Biochemist: The target is an EthD family reductase from Actinomycetota, possibly one domain of it: MSKEPQTFAKWVVIWNLPPDTDVEAWEEWYWGHHVPLAIKMPGQVKYTVSKVEHVMYGAGYYRIAEQFFPDMDTLLASINSPEGKAVADDAGEFVVDLQLLASVETDVALDN

The starting binder is a nanobody, numbered sequentially along its chain: EVQLVESGGGLVQAGGSLRLSCVASGIDELAVLMAWYRQPPGNERDWVATIYTKFTDYADSVKGRFTVSRDNAKNTLYLQMNSLEPEDTATYYCWDLYYRIWGQGTLVTVSS

Structural biologist: All structures and binding outcomes here are computed, and none has been measured experimentally.

Biochemist: The first trial makes the binder replacements F55->D and L97->V. Is this variant predicted to hold the target more tightly?

Structural biologist: Seemingly not; its predicted grip is far looser. F55 in CDR2 originally rests against the target's A91, G92, V95 and L98, and L97 in CDR3 against the target's L76. The variant has no reliable modelled placement. Aspartate would suit that nonpolar patch poorly, though either replacement could be responsible.

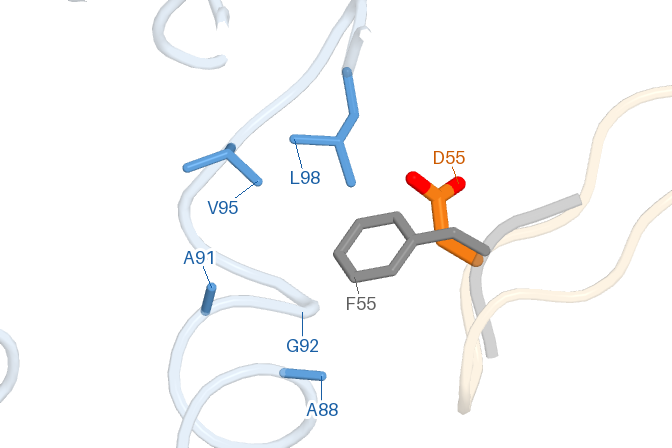
F55->D beside target A91, G92, V95 and L98, with the old side chain gray, the new one orange and target residues blue. Only one of the repeated predictions is pictured each time, with dashes for its possible hydrogen bonds; a bond that most other predictions lack is treated as absent in the text.

Biochemist: Do A31->S and K54->G leave binding unchanged?

Structural biologist: Yes, essentially, in the prediction. Position 31 in CDR1 only grazes the target's N80 either way. Glycine gives up the contact that K54 in CDR2 makes with target G92, while the binder's E29 settles against target K85. The starting design remains the baseline.

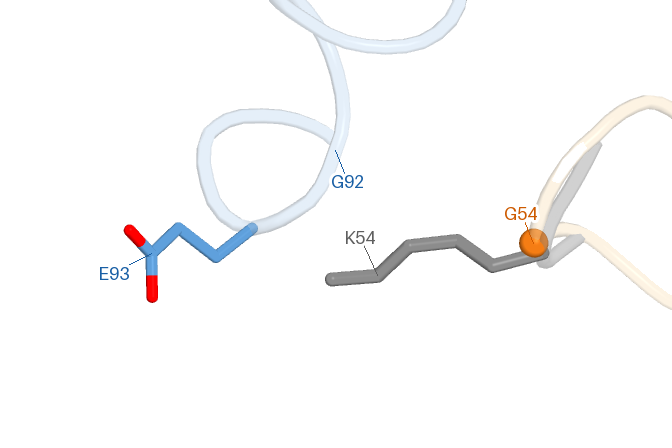
K54->G near target G92 and E93.

Biochemist: Is it predicted to bind better or worse after Y52->N and Y98->D?

Structural biologist: Far worse, apparently. Y52 in CDR2 lies against the target's W11, A88, L98 and L100, while the binder's Y98 in CDR3 covers target L76, A77 and N80. With both rings exchanged for small polar groups, no dependable complex is predicted, plausibly because so much nonpolar contact goes at once.

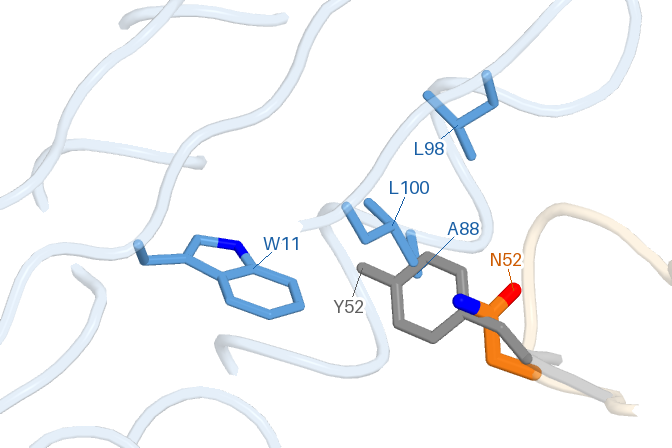
Y52->N, with the variant laid onto the earlier design's pose, beside target W11, A88, L98 and L100.

Biochemist: Would Y52->F with K54->G hurt how it sticks?

Structural biologist: Yes, it's predicted to hurt. Phenylalanine keeps the target's W11, A88 and L100 but loses L98, and G54 again has no lasting contact. Since that glycine was tolerated in another pairing, I suspect the loss of tyrosine's hydroxyl, although no hydrogen bond from it appears.

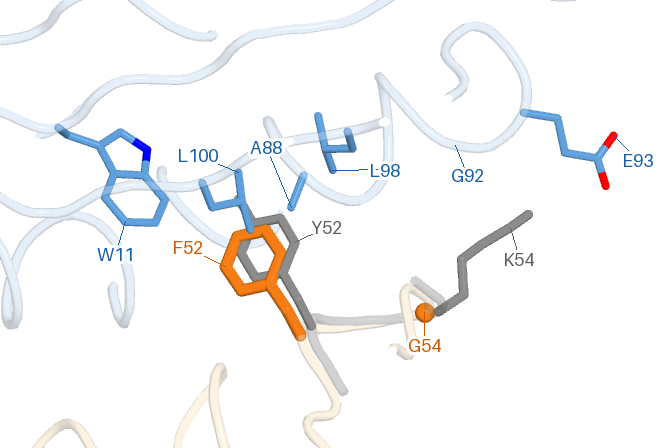
Y52->F and K54->G with target W11, A88, G92, L98 and L100.

Biochemist: Does F55->S alone tighten the hold?

Structural biologist: Seemingly not; the modelled hold loosens. Where phenylalanine covers the target's A91, G92, V95 and L98, serine just brushes L98, and the neighbouring binder K54 loses target G92. This single replacement suggests that the patch needs a sizeable nonpolar partner.

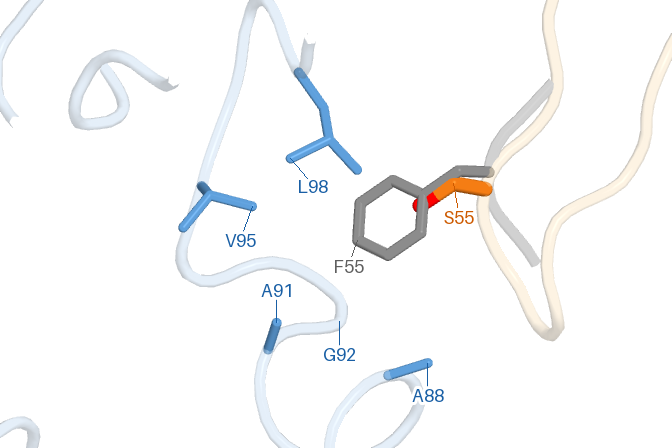
F55->S beside target A91, G92, V95 and L98.

Biochemist: Does K54->Q leave binding as it is?

Structural biologist: Yes, the prediction is about the same. Lysine's contact with target G92 gives way to glancing contacts with A88, D89 and G92. The positive charge seems dispensable, and the baseline stays.

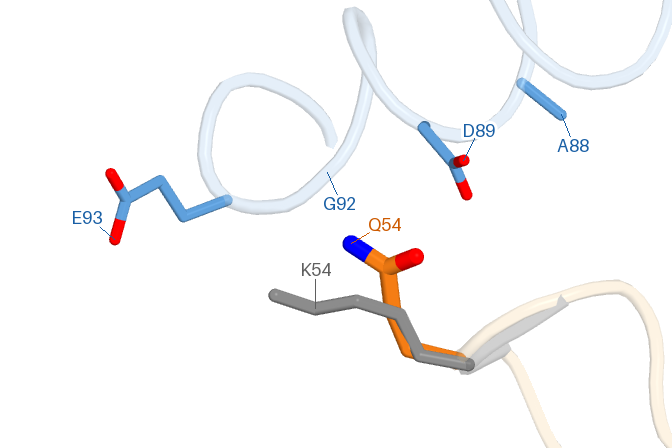
K54->Q near target A88, D89 and G92.

Biochemist: Better or worse after A31->S and T53->N?

Structural biologist: It's predicted to be better, and this becomes the baseline. In CDR2, N53 keeps threonine's contact with target A88 and adds a hydrogen bond to D89, whose carboxylate suits an amide donor. S31 merely skims target N80 and K85. Elsewhere, the binder's E29 rests more closely on K85, while V32 loses its packing against N80 and K54 against G92. The new hydrogen bond is a plausible cause, but N53 isn't tested alone.

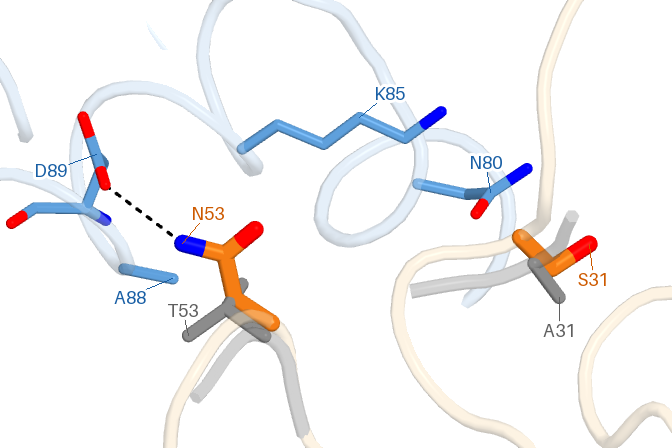
T53->N and A31->S with target N80, K85, A88 and D89.

Biochemist: Would L97->W hurt?

Structural biologist: No, it's expected to help, actually, so W97 joins the baseline. The contacts don't readily explain why. Tryptophan touches target L76 less than leucine does, although the binder's R100 now leans on L76. Meanwhile CDR1 loses E29's packing against target K85, L30's backbone hydrogen bond to K85, and V32's contact with target I79.

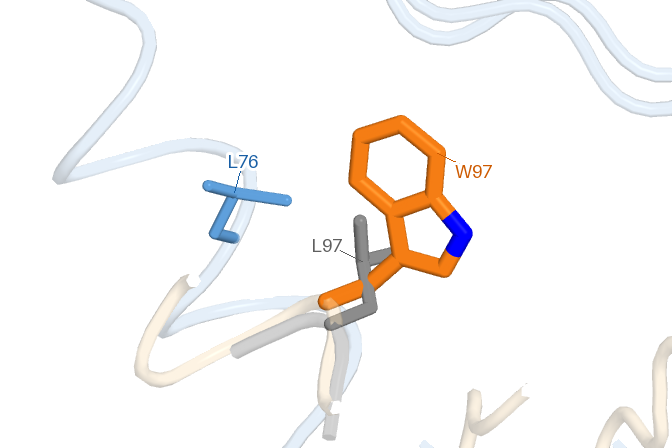
L97->W beside target L76.

Biochemist: Do E29->Q and Y52->I give a tighter grip?

Structural biologist: Seemingly not; the computed grip is far weaker. Q29 loses glutamate's salt bridge to target K85. I52 still reaches target W11 and L100 but leaves A88 and L98, perhaps because a branched side chain can't span what a ring does. The binder's R100 also comes off target L76. New contacts from V32 to target N80, and from N53 and K54 to target D89, evidently don't compensate.

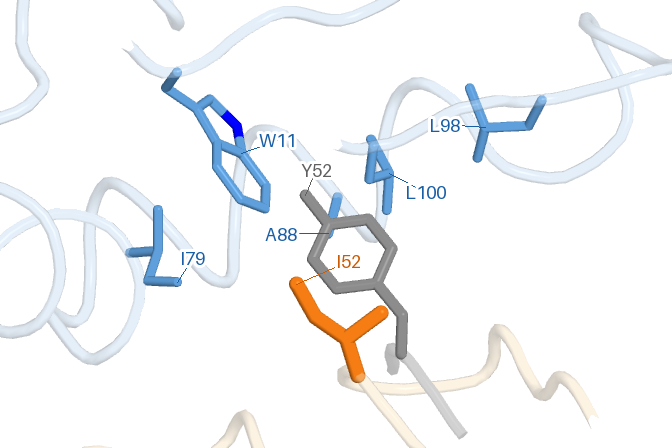
Y52->I among target W11, I79, A88, L98 and L100.

Biochemist: Does E29->A leave binding unchanged?

Structural biologist: Yes, it's expected to be similar, and the baseline keeps E29. Alanine hardly reaches target K85, so the salt bridge goes, while hydrogen bonds from binder L30's backbone to K85 and from N53 to target D89 return. The bridge looks expendable, which makes Y52->I the likelier cause of the previous drop.

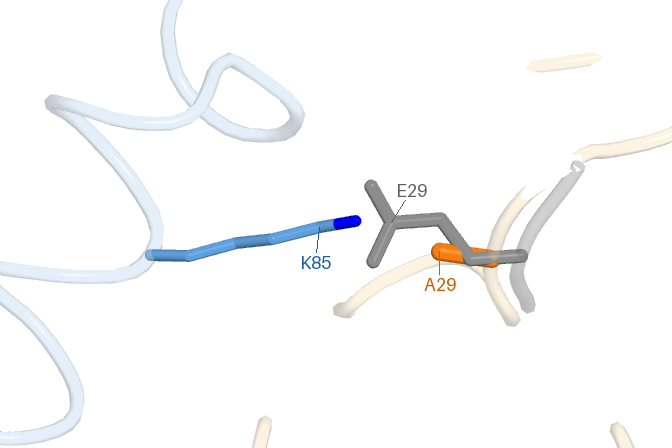
E29->A beside target K85.

Biochemist: Would it be expected to bind better or worse with K54->H and Y98->T?

Structural biologist: Better, by the prediction, and both are carried forward. K54 only grazes target D89 in the baseline, whereas histidine sits against target G92 and hydrogen-bonds to its backbone, which glycine leaves accessible. The binder's T98 keeps target N80 but gives up tyrosine's contacts with L76 and A77. That ring is apparently not essential, though I can't divide the gain between the replacements.

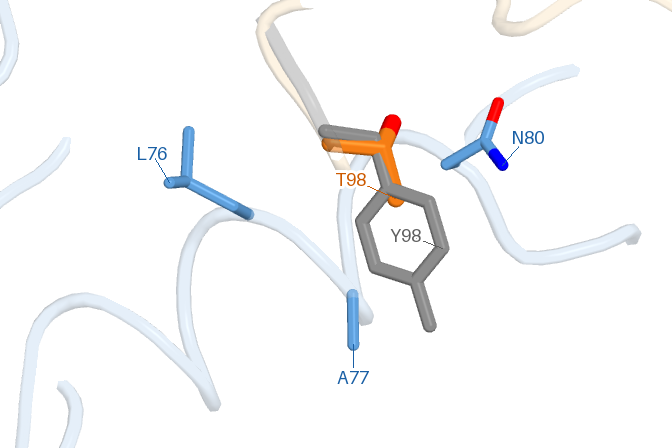
Y98->T beside target L76, A77 and N80.

Biochemist: Would V32->I with N53->I hurt?

Structural biologist: Yes, predicted binding falls. In CDR1, I32 keeps valine's backbone hydrogen bond to target N80 and its contact with K85, and adds packing against N80. I53 still meets target A88, but its hydrocarbon side chain can't hydrogen-bond to D89. The binder's Y52 also loses target W11.

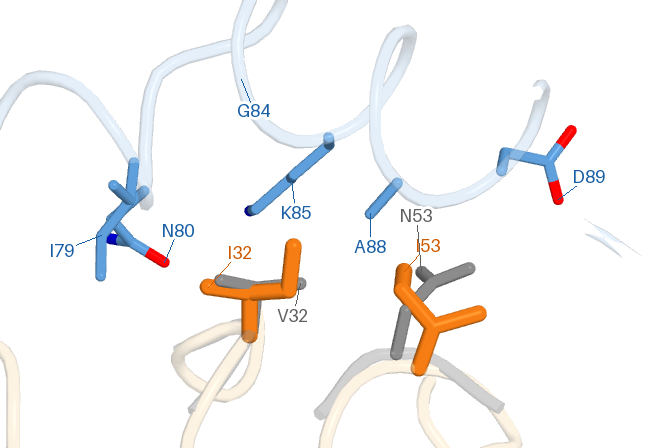
V32->I and N53->I with target N80, K85, A88 and D89.

Biochemist: Is the variant with V32->I alone expected to hold on more tightly?

Structural biologist: Seemingly not; the modelled grip stays similar, so V32 remains. Isoleucine makes the same added contact with target N80 to no clear benefit. That points to N53->I as the trouble in the previous trial, probably because it puts a nonpolar group beside the target's charged D89.

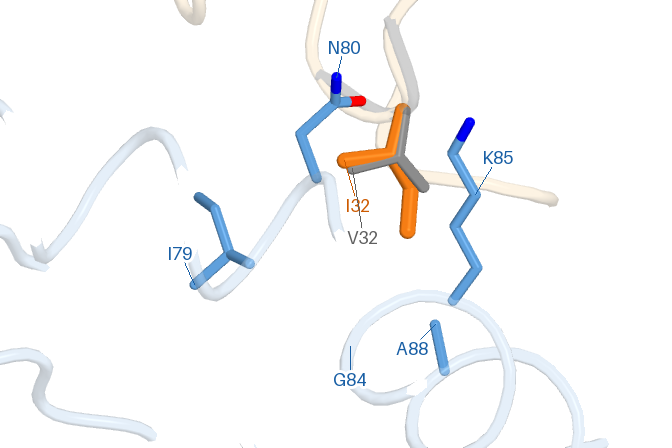
V32->I near target I79, N80 and K85.

Biochemist: Do N53->S and H54->K leave things unchanged?

Structural biologist: Yes, predicted binding is much the same, and the baseline stands. Serine preserves both the contact with target A88 and the hydrogen bond to D89, so a small hydroxyl seems able to stand in for the amide. Lysine loses histidine's bond to target G92 and scarcely touches it, which cautions against crediting that bond for the earlier gain.

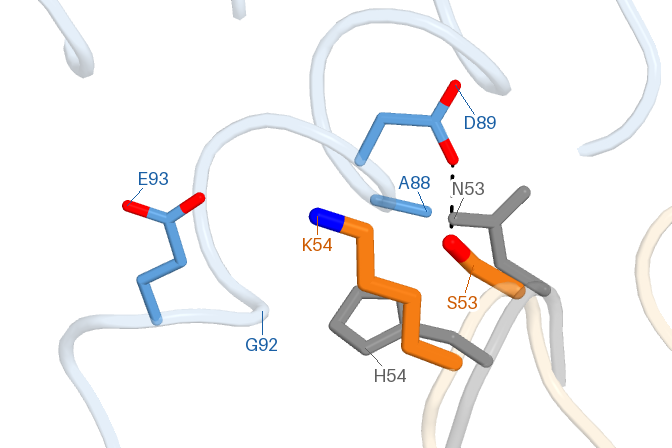
N53->S and H54->K with target A88, D89 and G92.

Biochemist: Is predicted binding better or worse after V32->F?

Structural biologist: Much worse, apparently. Phenylalanine keeps the backbone hydrogen bond to target N80 and the contact with K85, and also reaches A88, so no lost contact explains it. Since isoleucine is tolerated, my inference is that a rigid ring is too bulky against this helical surface.

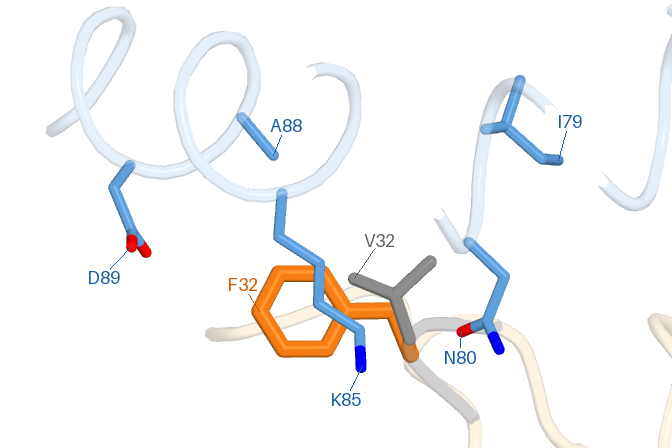
V32->F near target N80, K85 and A88.

Biochemist: Would L33->R with R100->T hurt?

Structural biologist: Yes, it's predicted to hurt badly. In the baseline, L33 of CDR1 lightly touches target W11 and I79, while R100 of CDR3 lies along target M72 and L76 and forms a salt bridge with D73. The variant can't be placed with confidence. Threonine can't supply that bridge, and R33 would bring charge toward nonpolar residues; either could be to blame.

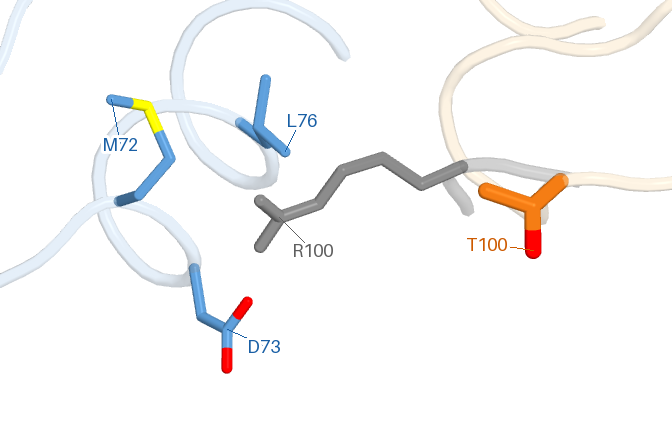
R100->T beside target M72, D73 and L76.

Biochemist: Do Y52->F and F55->H tighten the hold?

Structural biologist: Seemingly not; the predicted hold weakens. This time F52 keeps all of tyrosine's partners, target W11, A88, L98 and L100. H55 retains target L98 and hydrogen-bonds to G92's backbone but loses A91 and V95, while the binder's W97 gains packing against target L76. A polar ring may cover the nonpolar patch less well, though Y52->F was also in an earlier weaker variant and could contribute.

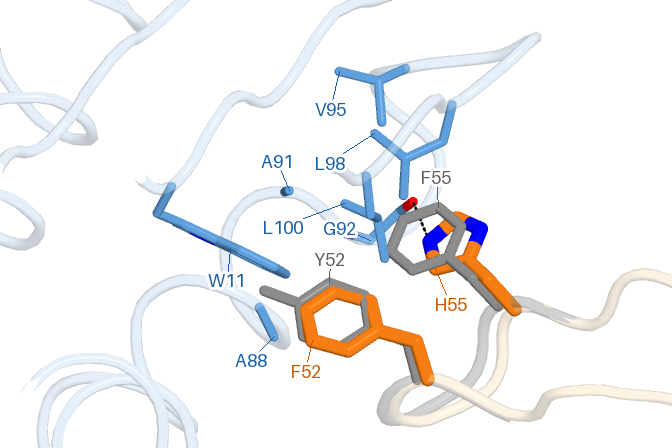
Y52->F and F55->H with target W11, A88, A91, G92, V95, L98 and L100.

Biochemist: Which design comes out best overall?

Structural biologist: The baseline carrying A31->S, T53->N, K54->H, L97->W and Y98->T. It is predicted to bind far better than the start, with a confidently modelled interface. Its sequence is: EVQLVESGGGLVQAGGSLRLSCVASGIDELSVLMAWYRQPPGNERDWVATIYNHFTDYADSVKGRFTVSRDNAKNTLYLQMNSLEPEDTATYYCWDWTYRIWGQGTLVTVSS

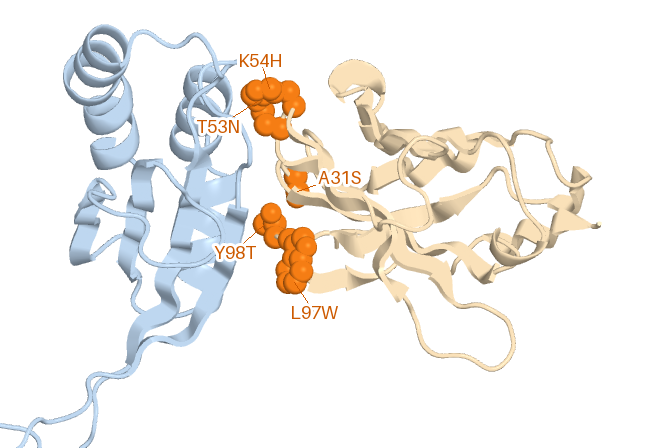
The whole final complex, with the target pale blue, the binder pale orange and side chains that differ from the start as orange spheres.

Biochemist: What does this target want from a binder?

Structural biologist: The predictions favor an aromatic core in CDR2: tyrosine at binder position 52 against target W11, A88, L98 and L100, and phenylalanine at 55 against target A91, V95 and L98. Every variant altering either fares worse, though only F55->S is tested alone. Between them, position 53 favors a small hydrogen-bond donor, asparagine or serine, facing target D89. Position 54 is more permissive, with histidine in the best design.

In CDR1, they favor valine or isoleucine at 32, whose backbone bonds to target N80, while E29's salt bridge to target K85 seems optional. In CDR3, they favor tryptophan over leucine at 97, for unclear reasons, and accept threonine at 98. Arginine at 100 looks worth keeping for target M72, D73 and L76, although its contribution isn't isolated.

They argue against small or polar side chains at 52 and 55, a nonpolar one facing target D89, and a bulky ring at 32, even when it adds contact.